# Interface edits in an antibody Fv designed against a Cupriavidus LysR-family protein

Target, a LysR-family regulatory helix-turn-helix protein: MDQLAAMQIFTNIVDRGGCVRASEALGIPKSVIFRSIILLESQLGARLICRTTRNVRLTEEGAYYYGMCKRILSAIAEADLSEGQNQA

Starting Fv: VH: EVQLVQSGPEVKKPGASIKVSCRASGYTLTDSLVTWVRQAPGQGLEWMGWIKSFDGDTNSAQKFQGRVTMTTDTSTSTAYMEVRSLRSDDTAVYYCARKNLDRLTFKMMEYWGQGTLVTVSS VL: DIVMTQSPLSLPVTLGQPASISCRSSRGAFDDDGDIFVNWFQQRPGQSPRRLIHNVSNRASGVPDRFSGSGSRTDFTLKISRVEAEDVGVYYCMQSDDDQKTFGQGTKVEIK

The two are predicted to dock like this:
Amino acid sequence: MDQLAAMQIFTNIVDRGGCVRASEALGIPKSVIFRSIILLESQLGARLICRTTRNVRLTEEGAYYYGMCKRILSAIAEADLSEGQNQA
Amino acid sequence: EVQLVQSGPEVKKPGASIKVSCRASGYTLTDSLVTWVRQAPGQGLEWMGWIKSFDGDTNSAQKFQGRVTMTTDTSTSTAYMEVRSLRSDDTAVYYCARKNLDRLTFKMMEYWGQGTLVTVSS
Amino acid sequence: DIVMTQSPLSLPVTLGQPASISCRSSRGAFDDDGDIFVNWFQQRPGQSPRRLIHNVSNRASGVPDRFSGSGSRTDFTLKISRVEAEDVGVYYCMQSDDDQKTFGQGTKVEIK
Repeated sequence: MDQLAAMQIFTNIVDRGGCVRASEALGIPKSVIFRSIILLESQLGARLICRTTRNVRLTEEGAYYYGMCKRILSAIAEADLSEGQNQA
Repeated sequence: EVQLVQSGPEVKKPGASIKVSCRASGYTLTDSLVTWVRQAPGQGLEWMGWIKSFDGDTNSAQKFQGRVTMTTDTSTSTAYMEVRSLRSDDTAVYYCARKNLDRLTFKMMEYWGQGTLVTVSS
Repeated sequence: DIVMTQSPLSLPVTLGQPASISCRSSRGAFDDDGDIFVNWFQQRPGQSPRRLIHNVSNRASGVPDRFSGSGSRTDFTLKISRVEAEDVGVYYCMQSDDDQKTFGQGTKVEIK
């Protein structure tokens, strides 16, 4: 599975407050969103999203991984900007 | 290789405080989730709380709120857990456990310290 | 808090025979299709705890395949298909889907 795509899907679920809203924002079917999170949790060996609440809530591992994902994704965005600036 | 080394055993009087340390070797703590668990003699495991080492965010068991402070020092790769106003029923082995993402394999790795015996007696 | 109740609390076993440990939660997942996130830990005598199973049924890295987890809703089971001498110790279930994590009481496995 594409780790960066999985990170983007996960962070959008959290940022937008649910799989439906993440699906709309990313243009990805909701079924793919669900499958991607299940696969991500399996790969990590940790549950990220709580199953005991109606709303999207993070497990402790989920909160840790969310912060990590945001930092990684930001670093990639910064590298892309630096590359474009240097090519001129 | 990551190893977690906790501070040595201590004997305390009721009303005192204890600060248990948990030092990682081989990895920096800037991206760790540190969990604290204790075990009274002959008893089961009891979750105390966690701290994210990157931003210092914490959550603790309701039973310990107001008495427990968790901190980290990233320059020494050390997590700390302090229990104040100790009572005899705080006698336990205190464990730290660390979870962090291995950036080469993208797997969540988990490491446990050896435990720290804290005895509270009058 | 979600209460995790284990049975039995003491489990004498014969080498080479199966063993089974039960764990029940006081409540399940909000949706009917989901399980709570249940983990299993092993603590050998004089050692720190070690995770065996995460997310109900997934073996942690390095855990032998004689250990398996199963369950749904509020009822969860850890099985050891053939008990070995090194399996002596106390086994704990834990839920981690709530802000207040909770362990079961523990099940002591010992050789008859």

The site comprised a helical face bearing Glu60, Glu61, Tyr64 and Arg71, approached mainly by VH, and an arginine-rich loop from Gly45 to Thr59, approached by VL. All structures and outcomes were computational predictions, not experimental measurements.

Numbering is sequential within each chain. Binder residues are marked VH or VL, and unmarked residues belong to the target. Each design was made from, and compared with, the best so far, called the reference.

## VL Asn55Glu

VL Asn55 in CDR-L2 hydrogen-bonded to Arg47. When glutamate replaced it, predicted binding went down. The variant could not be placed reliably, so its contacts offered no explanation.

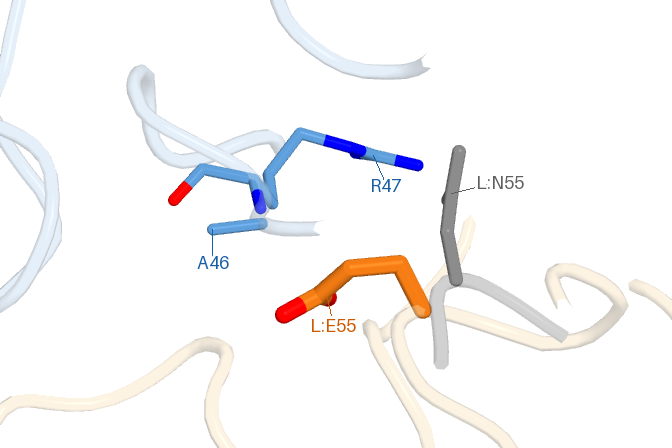
VL Asn55Glu laid onto the reference pose near Ala46 and Arg47, with the old side chain gray, the new orange and target residues blue. Here and below, any dashes link polar atoms that lie close in one sampled model; the text follows the consensus of the predictions, so the two can differ.

## VL Phe37Ser

VL Phe37 in CDR-L1 lay against Ala46 and Arg47. Compared with the reference, the serine design was predicted to be far better, and it became the new reference. Serine still touched Arg47, while VL Asp97 gained contact with Cys50 and Thr52, and VH Thr35 hydrogen-bonded to Glu60. Removing the ring probably let neighboring residues settle closer.

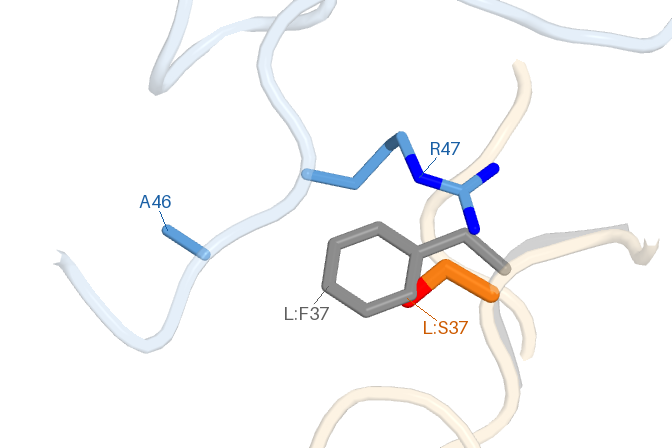
VL Phe37Ser beside Ala46 and Arg47.

## VH Leu33Gly

VH Leu33 in CDR-H1 contacted Glu60, Glu61 and Tyr64. With glycine, the Fv was predicted to grip the target less well. Glycine made no lasting contact, and nearby interactions rearranged, with VH Phe54 leaving Arg71. The leucine likely filled space against the helix and steadied its neighbors.

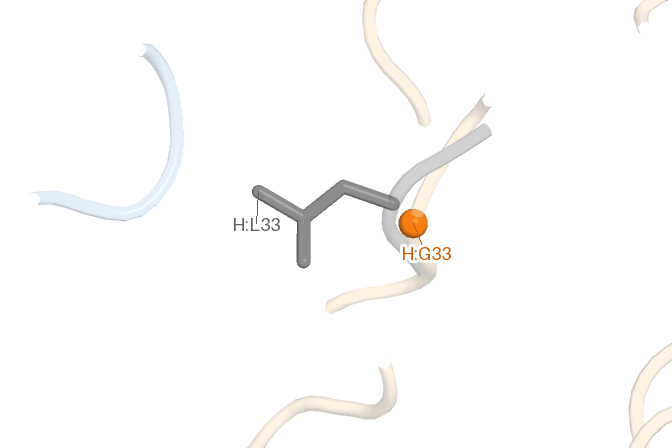
VH Leu33Gly, with the old binder laid onto the new pose.

## VH Asp31Thr

VH Asp31 in CDR-H1 formed a salt bridge with Arg71 and a backbone hydrogen bond to Tyr64. The modeled complex suggested that threonine loosened binding. It rested on Met68 but kept neither interaction, implying that negative charge mattered opposite Arg71.

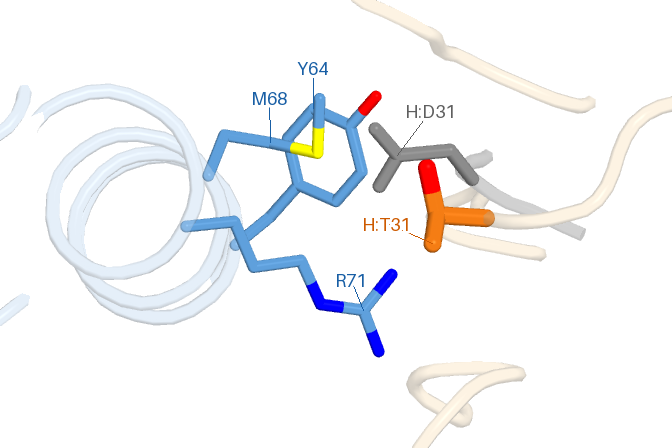
VH Asp31Thr with Tyr64, Met68 and Arg71.

## VL Asp97Gln

VL Asp97 in CDR-L3 paired with Arg47, touched Cys50, Arg51 and Thr52, and hydrogen-bonded to the Arg51 backbone. Glutamine yielded a far looser predicted binder. It only grazed Arg57, and the backbone hydrogen bond between VL Phe30 and Arg51 disappeared. The short, charged aspartate apparently anchored VL to this basic loop.

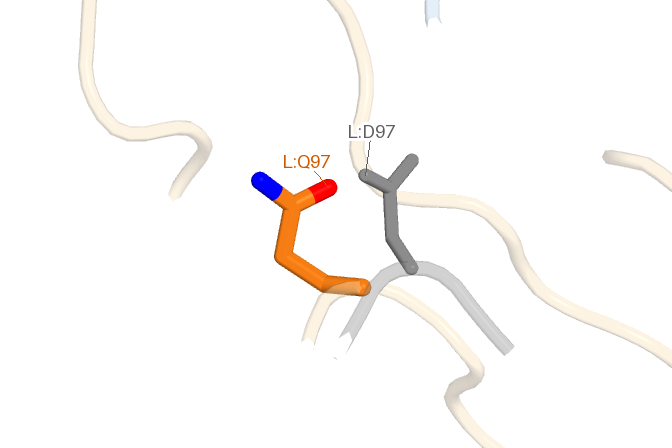
VL Asp97Gln, with the old binder superposed on the new pose.

## VL Ala29Gly, Ser96Ile and Asp97Glu

VL Ala29 in CDR-L1 touched Arg51; in CDR-L3, VL Ser96 brushed Thr59 and VL Asp97 held Arg47 and the Arg51 backbone. When these edits were applied together, predicted binding fell. Glycine grazed Thr52 and isoleucine met Arg47. Glutamate kept the salt bridge but lost the backbone hydrogen bond, hinting that length mattered alongside charge, although no edit was isolated.

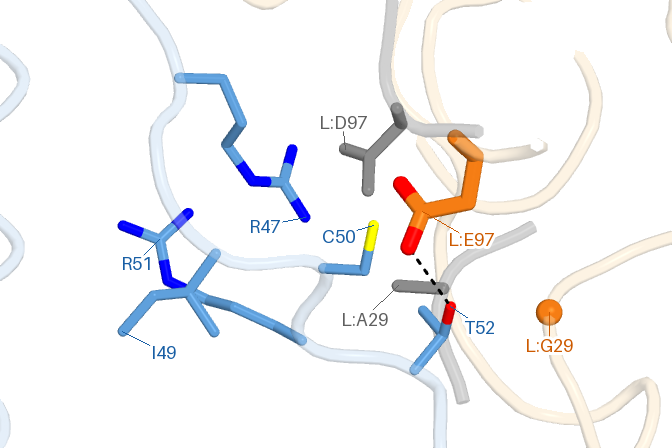
VL Asp97Glu and Ala29Gly near Arg47, Cys50, Arg51 and Thr52.

## VH Lys52Ile

VH Lys52 in CDR-H2 lay against Ala63 and Tyr64 and hydrogen-bonded to the Ala63 backbone. Against the reference, isoleucine was computed to be better, and it was carried forward. It touched the same residues without the hydrogen bond, while VH Phe54 reached Tyr64 and VH Trp47 hydrogen-bonded to Glu60. A nonpolar side chain probably suited this patch by avoiding the cost of partly burying a charge.

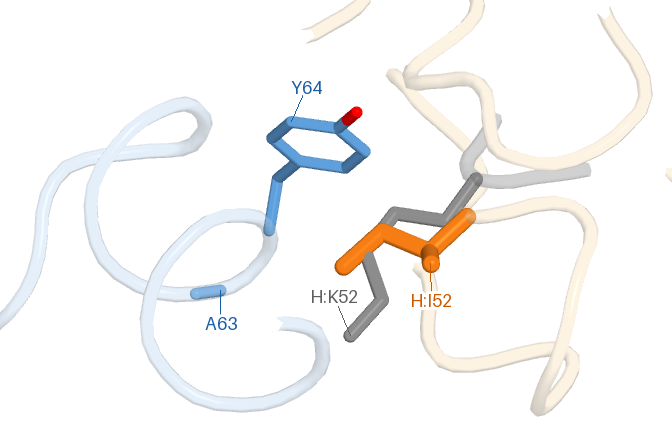
VH Lys52Ile beside Ala63 and Tyr64.

## VH Trp50Lys, Ile52Tyr and Phe54Gln

In CDR-H2, VH Trp50 touched Glu60, VH Ile52 touched Ala63 and Tyr64, and VH Phe54 covered Tyr64, Gly67, Met68 and Arg71. With these edits, the predicted grip was far worse. Lysine met Glu60 without a salt bridge, tyrosine kept only Tyr64, and glutamine scarcely reached Arg71. Hydrogen bonds to Glu60 also vanished. Reduced hydrophobic coverage plausibly contributed, but the edits could not be separated.

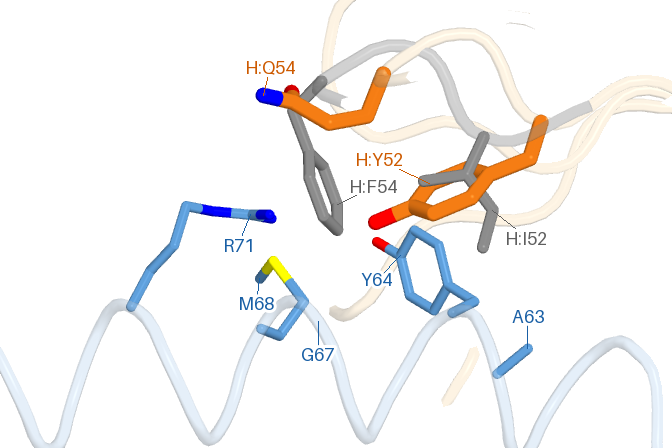
VH Phe54Gln and Ile52Tyr with Ala63, Tyr64, Gly67, Met68 and Arg71.

## VH Leu101Lys

VH Leu101 in CDR-H3 nestled against Tyr64 and Tyr65, its backbone hydrogen-bonding to Tyr64. Modeling suggested that lysine greatly loosened binding. It held no stable contact, probably because this aromatic surface accommodated a charge poorly.

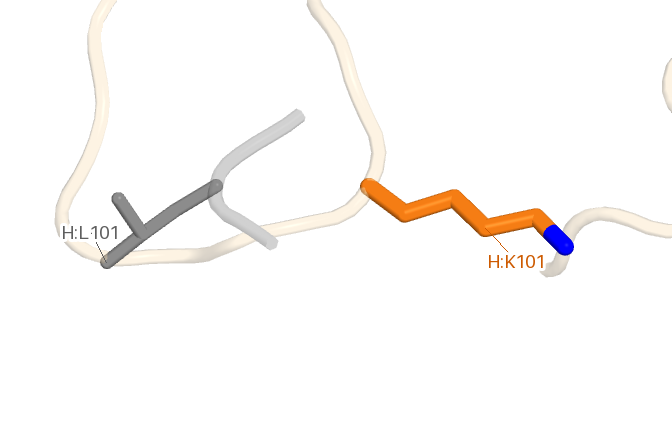
VH Leu101Lys, with the old binder overlaid on the new pose.

## VH Leu101Tyr with VL Ser37Tyr and Asp97Leu

VH Leu101 contacted Tyr64 and Tyr65, VL Ser37 touched Arg47, and VL Asp97 bonded to Arg47 and the loop backbone. The combined edits yielded a much looser predicted binder. VH Tyr101 touched Glu61 and Tyr64 without the backbone hydrogen bond, VL Tyr37 lay on Ala46 and Arg47, and VL Leu97 retained only Thr52. Given the earlier single edits, the restored ring and missing aspartate in VL were plausible causes; the VH tyrosine's own effect remained unknown.

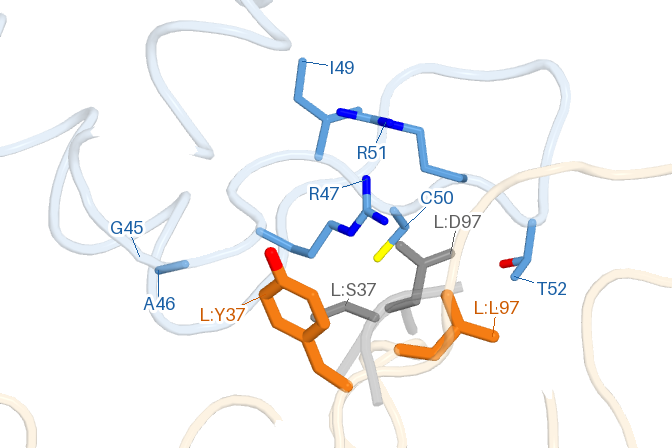
VL Asp97Leu and Ser37Tyr near Ala46, Arg47, Arg51 and Thr52.

## VL Ile36Asp

VL Ile36 in CDR-L1 only skimmed Arg47 and Thr52. When aspartate was introduced, predicted binding went down. It gained a salt bridge and a backbone hydrogen bond with Arg47, but hydrogen bonds were lost from VL Phe30 to Arg51 and from VH Thr35 and VH Trp47 to Glu60. Those losses may have outweighed the new charge pair.

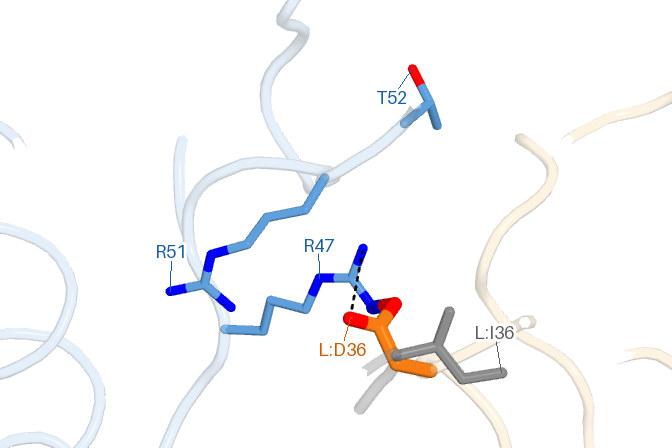
VL Ile36Asp with Arg47, Arg51 and Thr52.

## VH Lys99Pro

VH Lys99 in CDR-H3 formed a salt bridge with Glu61. Relative to the reference, proline was predicted to be far worse. It had no persistent contact, and CDR-H1 lost interactions with Glu61, Tyr64 and Met68. Besides removing the charge, proline may have distorted the CDR-H3 backbone.

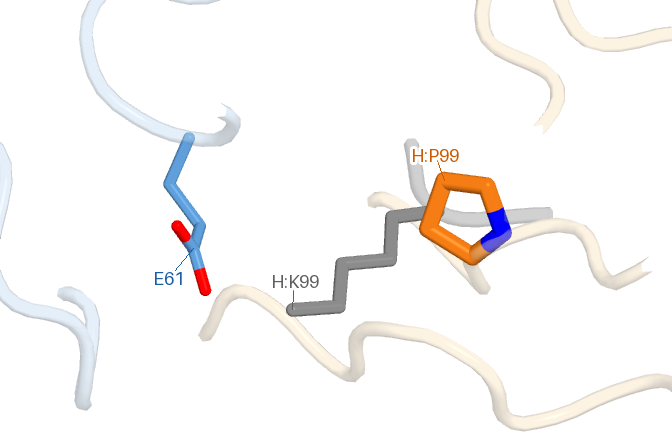
VH Lys99Pro beside Glu61.

## VH Leu101Phe with VL Gly34Asp and Asn58Gln

VH Leu101 sat against Tyr64 and Tyr65, whereas VL Gly34 in CDR-L1 and VL Asn58 in CDR-L2 lacked stable contacts. The modeled complex suggested that the combination tightened binding, and it became the reference. Phenylalanine preserved the leucine's interactions and extended to Met7, Leu44 and Ile72. Aspartate formed a salt bridge with Arg51, and glutamine hydrogen-bonded to the Ser42 backbone. Fuller hydrophobic packing or the new polar contacts could have helped, but none was tested alone.

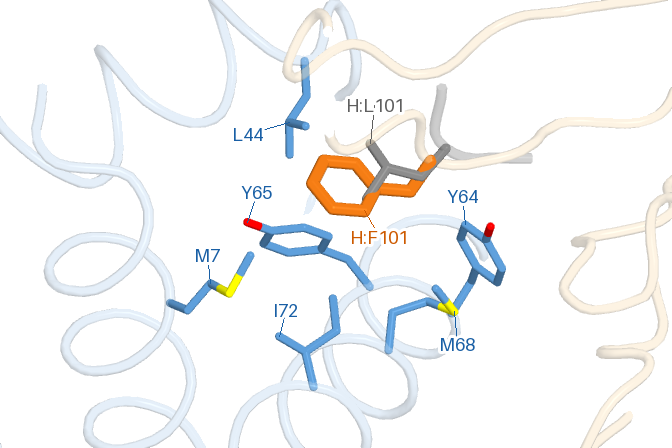
VH Leu101Phe among Met7, Leu44, Tyr64, Tyr65, Met68 and Ile72.

## VH Met108Val

VH Met108 in CDR-H3 contacted Leu44, Tyr64 and Tyr65 and shared a backbone hydrogen bond with Leu44. With valine, the Fv was predicted to grip far less well. Valine merely brushed Leu44 and Ala46, and the hydrogen bond was lost. The short, branched side chain probably lacked the reach to meet the tyrosines.

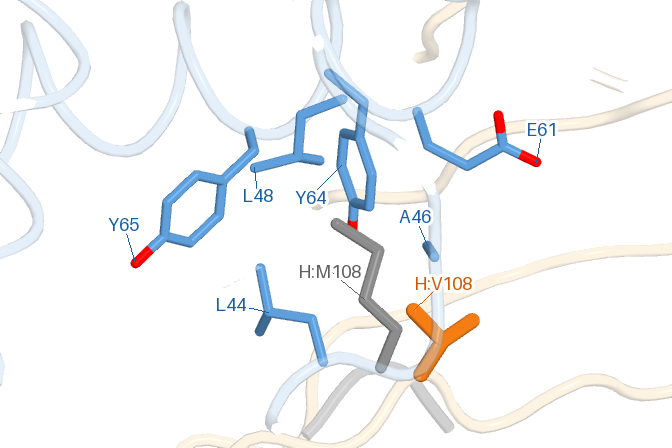
VH Met108Val near Leu44, Ala46, Tyr64 and Tyr65.

## VH Arg103Tyr

VH Arg103 in CDR-H3 leaned on Ile72. Tyrosine yielded a binder predicted to be about equivalent to the reference, which was retained. It made no lasting contact, suggesting that the arginine's contact contributed little.

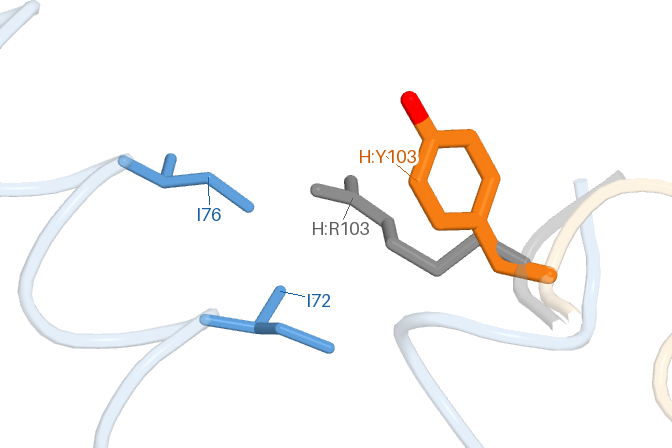
VH Arg103Tyr near Ile72 and Ile76.

## The resulting design and the target's preferences

The best design carried VH Lys52Ile and Leu101Phe with VL Gly34Asp, Phe37Ser and Asn58Gln. It was predicted to bind far better than the starting Fv, with a confidently modeled interface.

Final Fv: VH: EVQLVQSGPEVKKPGASIKVSCRASGYTLTDSLVTWVRQAPGQGLEWMGWIISFDGDTNSAQKFQGRVTMTTDTSTSTAYMEVRSLRSDDTAVYYCARKNFDRLTFKMMEYWGQGTLVTVSS VL: DIVMTQSPLSLPVTLGQPASISCRSSRGAFDDDDDISVNWFQQRPGQSPRRLIHNVSQRASGVPDRFSGSGSRTDFTLKISRVEAEDVGVYYCMQSDDDQKTFGQGTKVEIK

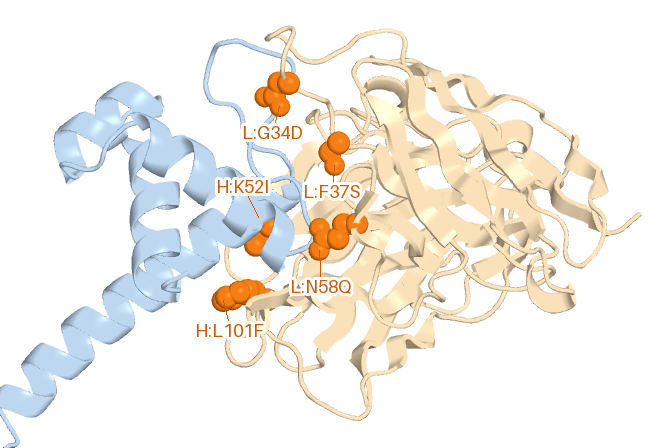
The final complex, with the target pale blue, the binder pale orange and side chains differing from the start as orange spheres.

Around Tyr64, the predictions favored hydrophobic side chains with sufficient reach: leucine at VH 33, isoleucine at VH 52, methionine at VH 108, and leucine or phenylalanine at VH 101. Flanking this patch, they favored complementary charges, with VH Asp31 facing Arg71 and VH Lys99 facing Glu61. At the basic loop, they favored a small residue at VL 37 and aspartate at VL 97, which engaged both Arg47 and the target backbone. Support for VH Phe101, VL Asp34 and VL Gln58, and for retaining VH Trp50 and VH Phe54, came only from combined edits.

The predictions disfavored shortening the hydrophobic contacts, placing lysine at VH 101, crowding VL 37 and removing the established charge pairs. Even a new salt bridge, as at VL 36, was unfavorable when it came with lost hydrogen bonds elsewhere.